The target is a DUF2007 domain-containing protein from Gemmatimonadetes: MTRSEDMVRVFEAWDESEFLAARLALEADDIPFRVEGEFAPVSWGPTAAAKVLRVPASRHEEARQTLRDALEGGE

The starting binder is a nanobody: EVQLVESGGGLVQPGRSLTLSCAASGSFLTGKVAGWYRQAPGKQRELVAAIYKDVIYYADSVKGRFTISRDNAKNSIYLQMNSLRPEDTALYYCARWTLSGSGGNYWGQGTQVTVSS

A model of the two together, with the target as the first chain:
């Protein structure tokens, strides 16, 4: 069903720890995702490569909730 | 005040084992991505292991020797370190991740592990 040709952006990681944390969260909830290894050039910004996670459009809202539950800070 | 407290570090000989613990108040770790970093003198901080639910990550340098675990009832995570080597010498930090990754990451004070003959 979700052999997605429409993979939509759900998360942008600017360091490996953010990327890993988001990946673990999506894996734990069995949400398929694609990793794009380099984000668009940042001519004057940080030198770290950005990694973008994309998910099937049909799972986009679920993936956003997963990331919020797993990663959102709170007291 | 820091809500994460690491313990269990020490001085050990190569080949020996240690278990690190990280305790948090309330439910600070429950349901979150949490794990361990380490930083050796003069080196960059590196991720050692992370856990979320039943999904676990290990750095290649520790895979097969270290085991991360979580006890939700005690709001704690653990790092069992076996077959310790001198290159494992570092200050080990417990961490909890947040969405922003910068202002929201929480760190403990760290516990020193020294592996030396």
């Amino acid at each position: 069903m979700t052999r997605s040709e429409d993979m939509v952006r759900v998360f942008e990681a600017w360091d490996e720890s953010e990327f890993l944390a988001a990946r673990l969260a999506l894996e734990a909830d069995d949400i398929p995702f694609r990793v794009e290894g380099e984000f668009a050039p940042v001519s004057w910004g940080p030198t770290a490569a950005a990694k973008v996670l994309r998910v099937p459009a049909s799972r986009h809202e679920e993936a956003r909730q997963t990331l919020r539950d797993a990663l959102e800070g709170g007291e | 005040e820091v809500q994460l407290v690491e313990s269990g570090g020490g001085l050990v000989q190569p080949g020996r084992s240690l278990t690190l613990s990280c305790a948090a108040s309330g439910s600070f770790l429950t349901g979150k991505v949490a794990g361990w970093y380490r930083q050796a003198p003069g080196k960059q901080r590196e991720l050692v292991a992370a856990i979320y639910k039943d999904v676990i990550y290990y750095a290649d340098s520790v895979k097969g020797r270290f085991t991360i675990s979580r006890d939700n009832a005690k709001n704690s995570i653990y790092l069992q370190m076996n077959s310790l080597r001198p290159e494992d010498t570092a200050l080990y930090y417990c961490a909890r991740w947040t969405l922003s990754g910068s202002g929201g990451n929480y760190w403990g004070q760290g516990t020193q592990v020294t592996v030396s003959s």

The site is mostly helical. Target residues Ser17 to Asp29 present a largely hydrophobic face, beside a second stretch that runs from Asp69 into the tail. The binder meets them with its three CDR loops and framework residues Tyr37 and Leu47. Numbering is sequential along each chain. None of these binders has been made or assayed, so structures and binding effects alike are predictions.

The first variant changes Lys32 to Asn in CDR1 and Val55 to Phe in CDR2. Lys32 hydrogen-bonds to the target backbone at Asp69 and Glu72, and Val55 rests on target Leu24, Glu27 and Ala28. As a result of the pair, predicted affinity decreases. No reliable bound structure emerges to show why.

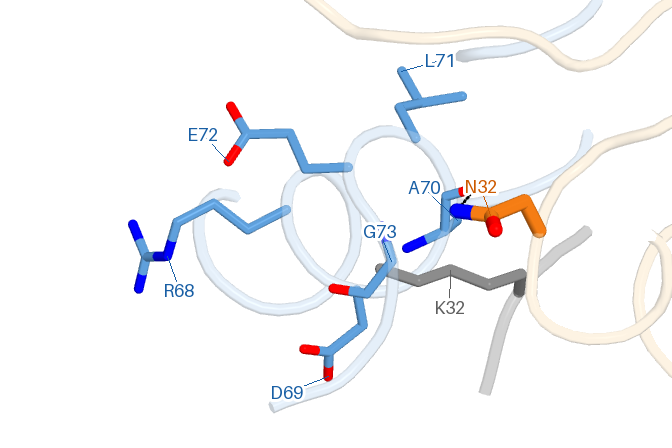
Lys32 to Asn near target Asp69 and Glu72, with the old side chain gray, the new one orange and target residues blue. In every panel, a dashed line is a polar contact in that particular model; the description keeps to bonds found in a majority of the models.

Next, Gly31 and Val33 both change to Trp. Gly31 grazes target Asp69 and Ala70, while Val33 lies against target Ala21 and Leu71. This variant is expected to bind far more weakly than the starting design. Its placement is uncertain, but two indole rings may simply not fit.

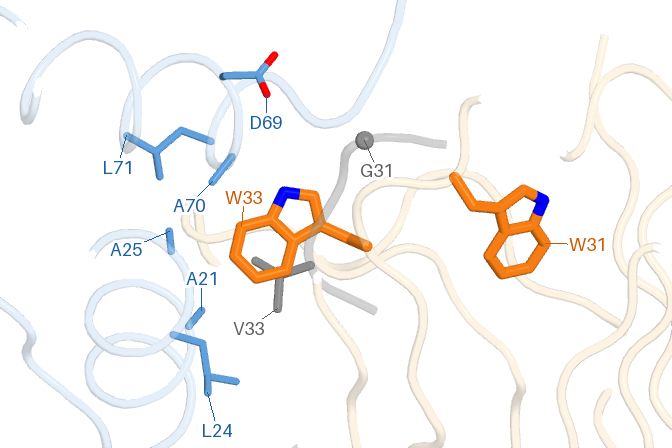
Gly31 to Trp and Val33 to Trp near target Ala21, Ala70 and Leu71.

Lys32 to Leu removes the lysine's hydrogen bonds, and the accompanying Tyr57 to Glu replaces a ring lying on target Leu20. What the pair does, basically, is leave predicted binding as it was. Leu32 meets target Ala70 and Leu71, while Glu57 keeps the ring's contact and forms a salt bridge with target Arg23. A gain and a loss may cancel.

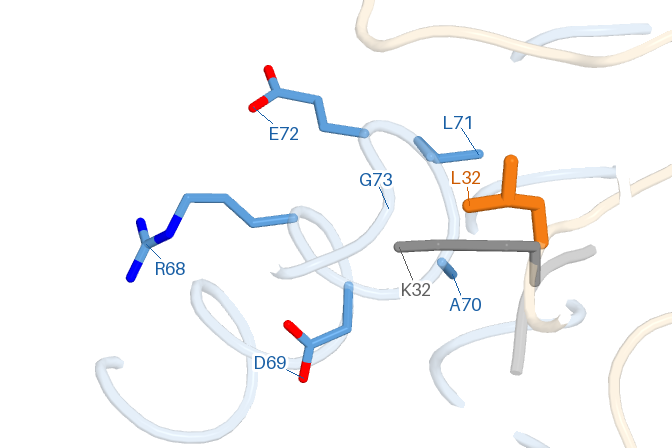
Lys32 to Leu beside target Asp69 through Glu72.

Val33 to Thr alters the side chain against target Ala21 and Leu71, and Tyr106 to Phe alters one that brushes target Gly74. According to the prediction, they make the binder worse at holding the target. Thr33 hydrogen-bonds to the target backbone at Ala70 but loses Leu71, suggesting that this spot prefers a nonpolar group. Phe106 has no lasting contact.

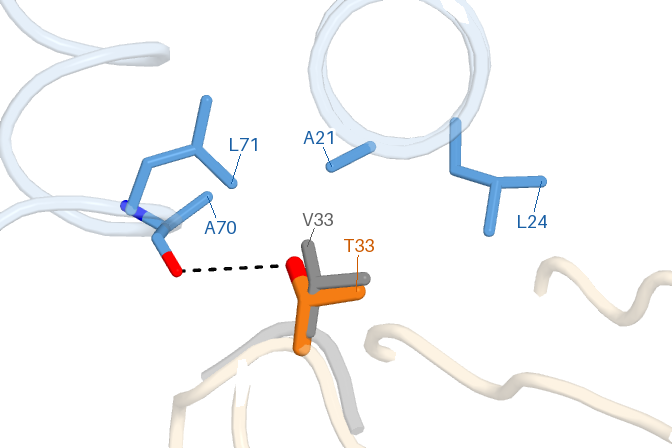
Val33 to Thr among target Ala21, Ala70 and Leu71.

Ser100 to Val changes a CDR3 residue that only just reaches target Glu18. Against the target, the modelled variant performs on par with the starting design. The valine finds no stable partner, so its hydrophobic surface probably goes unused.

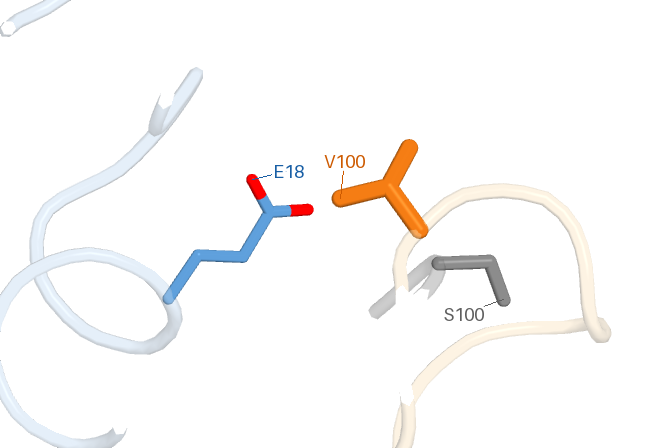
Ser100 to Val near target Glu18.

Asn105 to Leu changes a CDR3 residue with no persistent target contact. Grafting it onto the starting design improves the predicted grip, making this the best design so far. Leu105 merely grazes target Ser17, but binder Trp97 gains a hydrogen bond to that serine. The benefit may be indirect, through the way the loop sits.

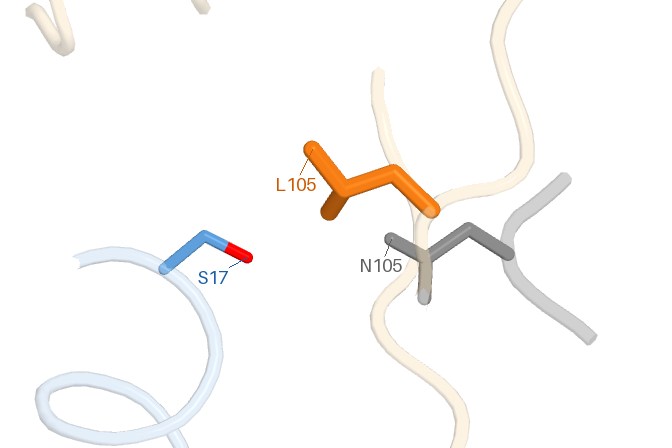
Asn105 to Leu near target Ser17.

With Leu105 carried forward, Ser102 to Asn changes another CDR3 residue lacking a regular partner. Predicted affinity holds as a result. The asparagine also stays clear of the target, which likely explains the indifference.

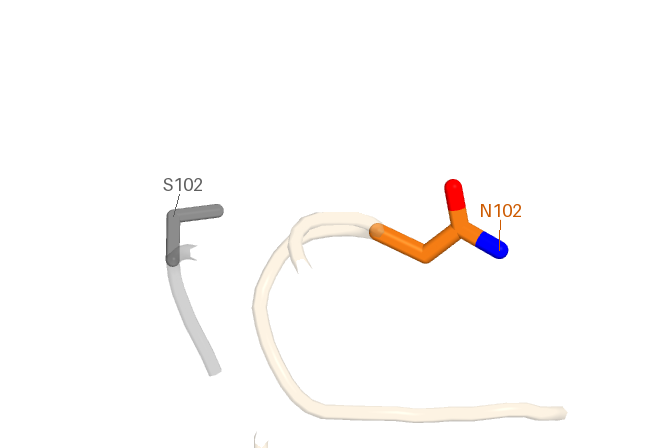
Ser102 to Asn, with the old binder overlaid on the new pose and no target residue near enough to draw.

Lys32 to Leu now comes with Leu99 to Tyr. Lys32 bonds to the target backbone, and Leu99 of CDR3 sits against target Phe11 and Leu71. The variant is expected to show far weaker binding than the best design so far. Leu32 trades hydrogen bonds for packing, while Tyr99 reaches further, to target Leu67, Arg68 and the backbone of Val10. Since Leu32 is tolerated in its earlier pairing, suspicion falls on the long, polar-tipped tyrosine, although Glu57 may have masked a cost there.

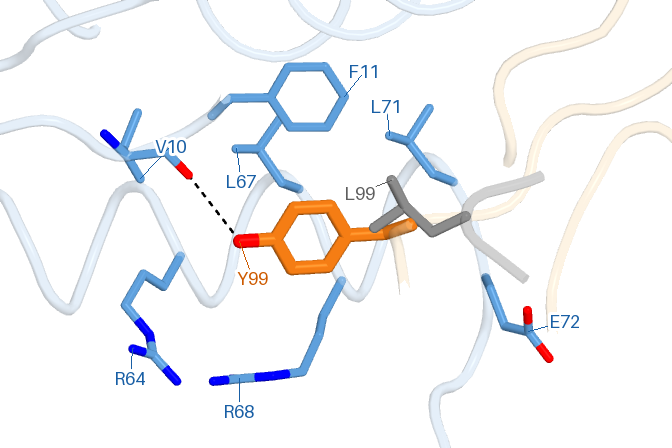
Leu99 to Tyr among target Val10, Phe11, Leu67 and Leu71.

Phe28 to Tyr, at a CDR1 position without a settled contact, is paired with Lys32 to His, at the link to target Asp69 and Glu72. What they do is sharply reduce predicted binding. Tyr28 remains unengaged, and His32 bonds to the backbone of target Gly73 instead. Histidine probably cannot reproduce the reach and charge of lysine near the end of the target helix.

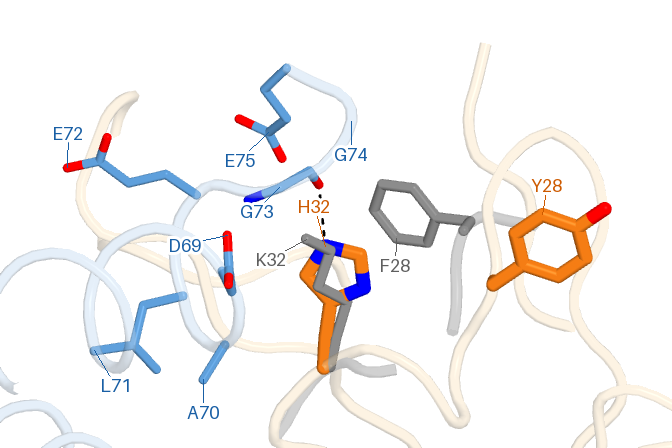
Phe28 to Tyr and Lys32 to His beside target Asp69 through Glu75.

Ser27 to Asn comes with Leu99 to Ile. The serine has no regular partner, while the leucine touches target Phe11 and Leu71. According to the prediction, the binder is no better or worse at holding the target. Ile99 keeps those contacts and adds target Glu72, and Asn27 reaches target Glu75. Isoleucine appears an adequate substitute, and the added tail contacts bring no evident gain.

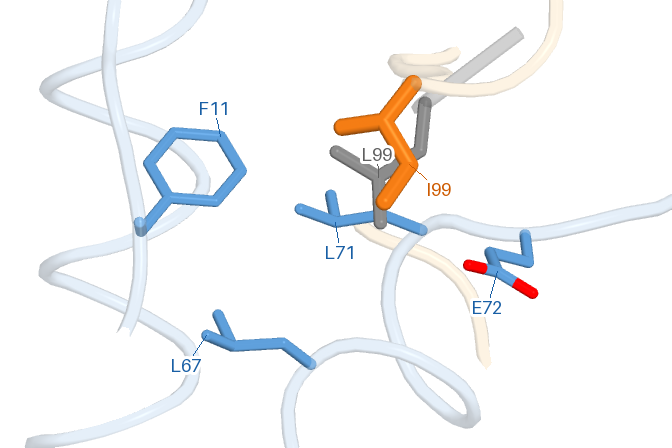
Leu99 to Ile near target Phe11, Leu71 and Glu72.

Phe28 to Ile accompanies Tyr52 to Asn. Phe28 is unengaged, whereas Tyr52 of CDR2 covers target Leu24, Ala25, Ala28 and Ala70. Against the target, the modelled variant performs worse than the best design so far. Asn52 retains only target Leu24, adding a bond to its backbone, and Ile28 finds no partner. A small polar group likely suits this nonpolar patch poorly.

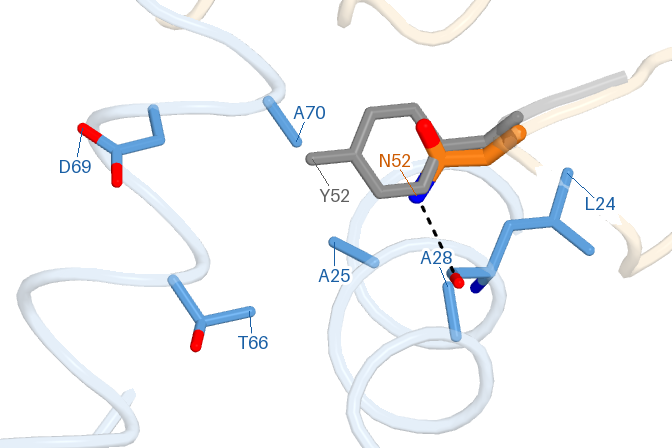
Tyr52 to Asn facing target Leu24, Ala25 and Ala28.

Asp54 to Gly, at a CDR2 position off the interface, is tried with Leu99 to Ile, beside target Phe11 and Leu71. Grafting both onto the best design so far leaves its predicted grip unchanged. Gly54 makes no lasting contact and Ile99 again preserves the leucine's partners, so the aspartate seems dispensable.

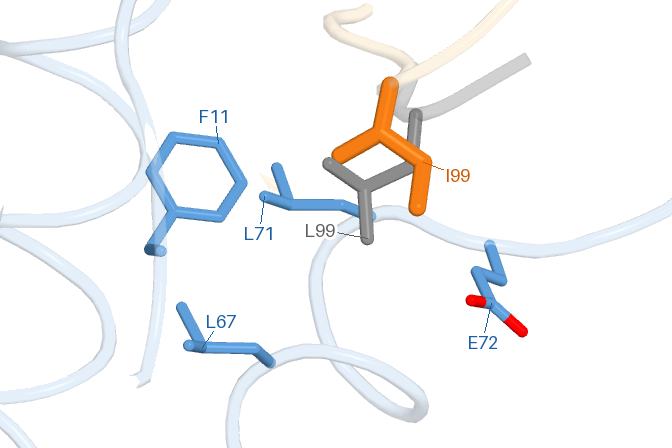
Leu99 to Ile with target Phe11, Leu67 and Leu71.

Ile51 to Phe is combined with Trp97 to Tyr. Ile51 skims target Leu24, while Trp97 hydrogen-bonds to target Ser17 and rests on Ala21. As a result of these mutations, computed affinity decreases. Tyr97 lies against target Glu18, Ala21 and Leu71 but makes no bond to Ser17. That loss is the likelier cause, because Phe51 stays peripheral.

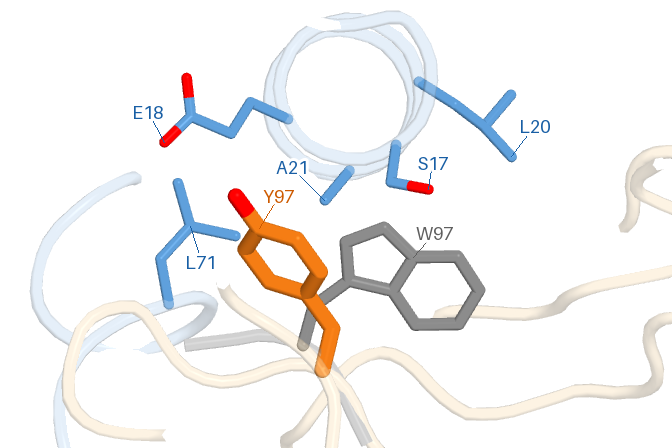
Trp97 to Tyr near target Ser17, Glu18 and Ala21.

Tyr52 to Ala removes the ring over target Leu24 and the nearby alanines, and Leu105 to Thr replaces a light contact with target Ser17. This variant is predicted to bind more weakly than the best design so far. Ala52 reaches only target Leu24, and Thr105 loses touch. Either could be responsible, since one shrinks a hydrophobic contact and the other removes a favorable leucine.

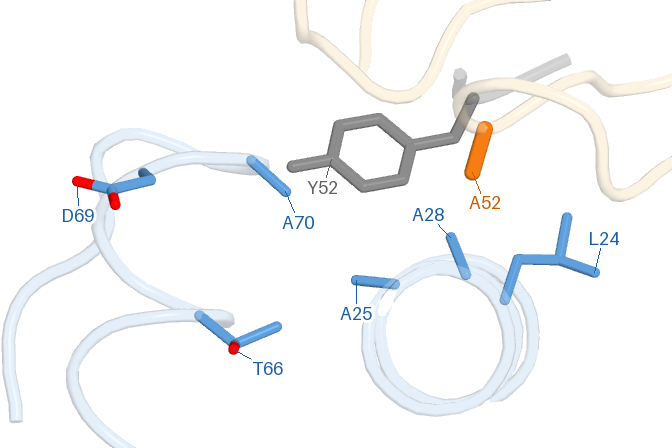
Tyr52 to Ala facing target Leu24, Ala28 and Ala70.

Val55 to Ala comes with Thr98 to Asn. Val55 lies on target Leu24, Glu27 and Ala28, and Thr98 brushes target Leu71. What the pair does, basically, is boost predicted binding, and both mutations are kept. Ala55 still meets target Leu24 and Ala28, while binder Asn98, Arg96 and Ser100 all hydrogen-bond to the backbone of target Gly73. CDR3 may hold the tail better, though neither mutation is tested alone.

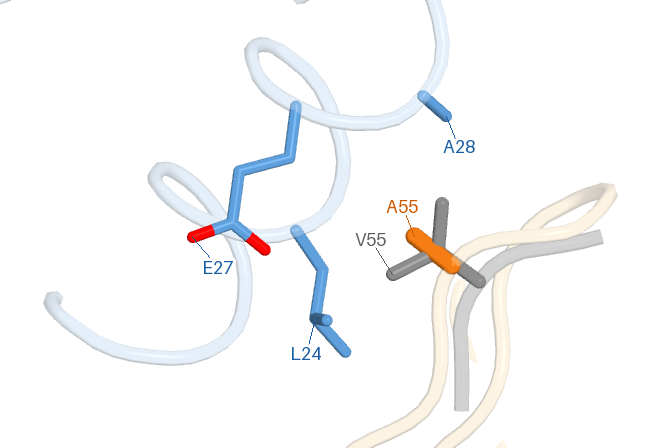
Val55 to Ala against target Leu24, Glu27 and Ala28.

On this background, Ile56 to Thr joins Leu99 to Phe. Ile56 grazes target Leu24, and Leu99 now contacts target Phe11, Glu18 and Leu71, sharing a backbone hydrogen bond with the last. According to the prediction, the binder becomes worse at holding the target. Both positions keep their partners, so their contacts do not explain the decline, although binder Tyr37 loses its bond to target Ser17.

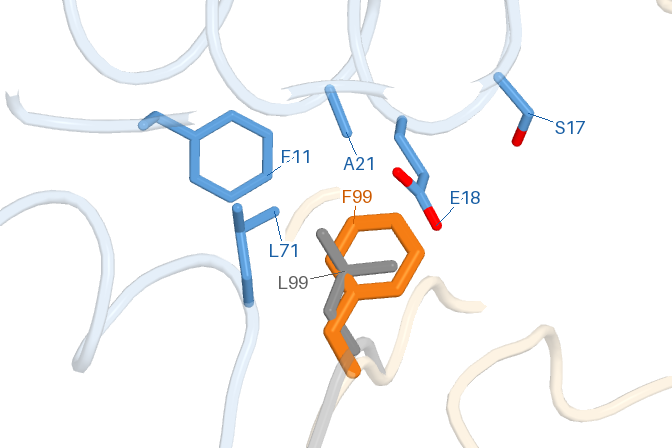
Leu99 to Phe among target Phe11, Glu18 and Leu71.

Leu99 to Phe is then paired with Tyr52 to Val, altering the contacts around target Leu71 and Leu24 respectively. Against the target, the modelled variant performs on par with the best design so far. Val52 touches only target Leu24, Phe99 exchanges target Phe11 for Ala21, and binder Lys32 gains target Ala70. Valine may supply enough nonpolar bulk where alanine and asparagine do not, but each comes with a different second mutation.

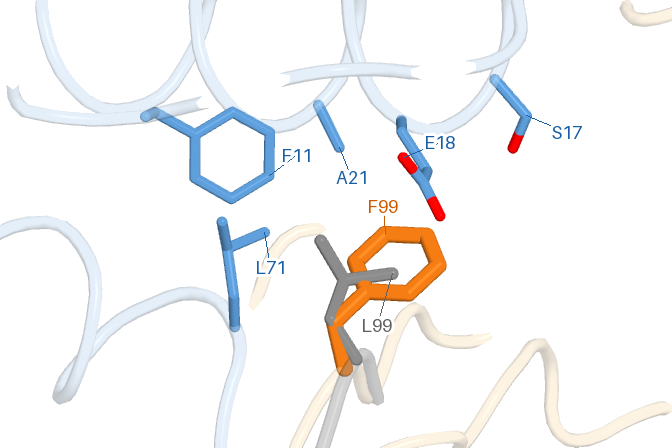
Leu99 to Phe near target Phe11, Ala21 and Leu71.

Tyr52 to Val next accompanies Tyr57 to Asp, replacing the rings over the target's Leu24 patch and Leu20. Grafting them onto the best design so far improves its predicted grip, and both are retained. Val52 holds target Leu24, and Asp57 keeps target Leu20 while forming a salt bridge with Arg23. The charge pair plausibly outweighs the lost bond between binder Tyr37 and target Ser17. Its effect is not isolated, however, and the similar Glu57 bridge gives no net gain alongside Leu32.

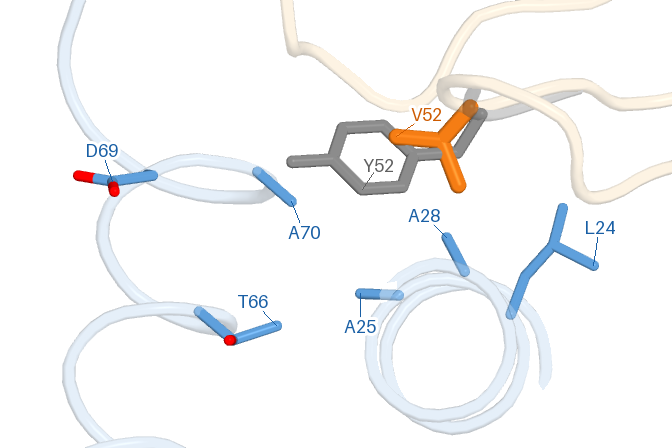
Tyr52 to Val facing target Leu24, Ala25 and Ala28.

Asn98 to Ser changes a residue that now only skims target Leu71, Glu72 and Gly73. With this mutation, predicted affinity holds, and Asn98 stays. Ser98 just reaches target Leu71, suggesting that little here depends on the amide.

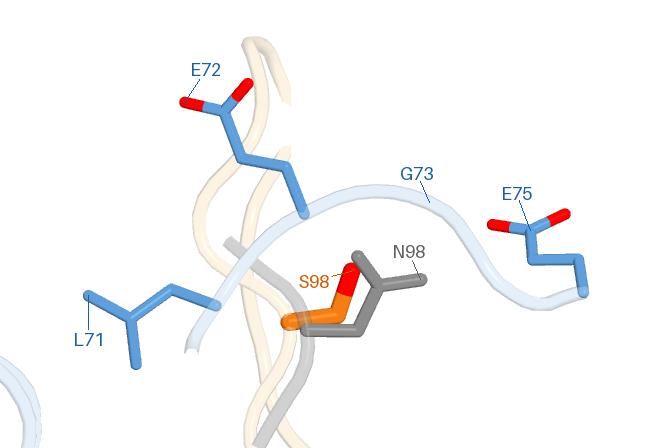
Asn98 to Ser near target Leu71, Glu72 and Gly73.

The best design overall carries Tyr52 to Val, Val55 to Ala, Tyr57 to Asp, Thr98 to Asn and Asn105 to Leu. It has a confidently modelled interface and is predicted to bind far better than the start: EVQLVESGGGLVQPGRSLTLSCAASGSFLTGKVAGWYRQAPGKQRELVAAIVKDAIDYADSVKGRFTISRDNAKNSIYLQMNSLRPEDTALYYCARWNLSGSGGLYWGQGTQVTVSS

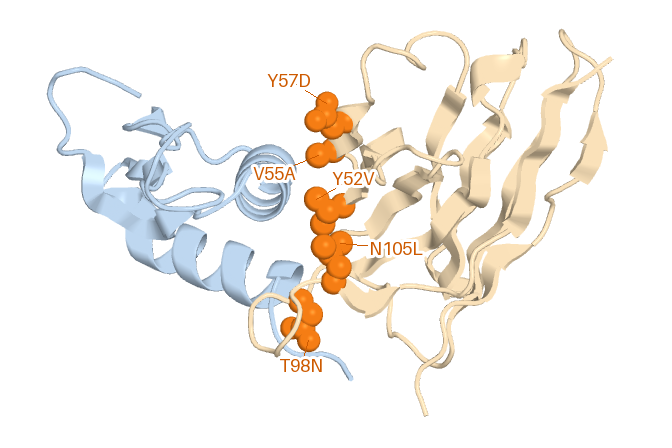
The final complex, with the target pale blue, the binder pale orange and side chains that differ from the start as orange spheres.

The predictions favor a binder with a compact nonpolar center: Val33 on target Ala21 and Leu71, Val52 and Ala55 around target Leu24, and leucine or isoleucine at 99 against target Phe11 and Leu71. Polar anchors surround it. Binder Trp97 bonds to target Ser17, Lys32 to the target backbone at Asp69 and Glu72, and Arg96 and Ser100 to the backbone of the tail. Binder Lys53 and Asp57 complement the charges of target Asp29 and Arg23. Leucine is also favored at binder position 105, the only gain traced to a single mutation.

The predictions disfavor variants with bulky aromatics at binder positions 31, 33 or 55, small polar residues at 33 or 52, alanine at 52, asparagine or histidine at 32, or tyrosine at 97 or 99. Each warning comes from paired mutations, but together they suggest keeping the center snug and nonpolar and the surrounding anchors intact.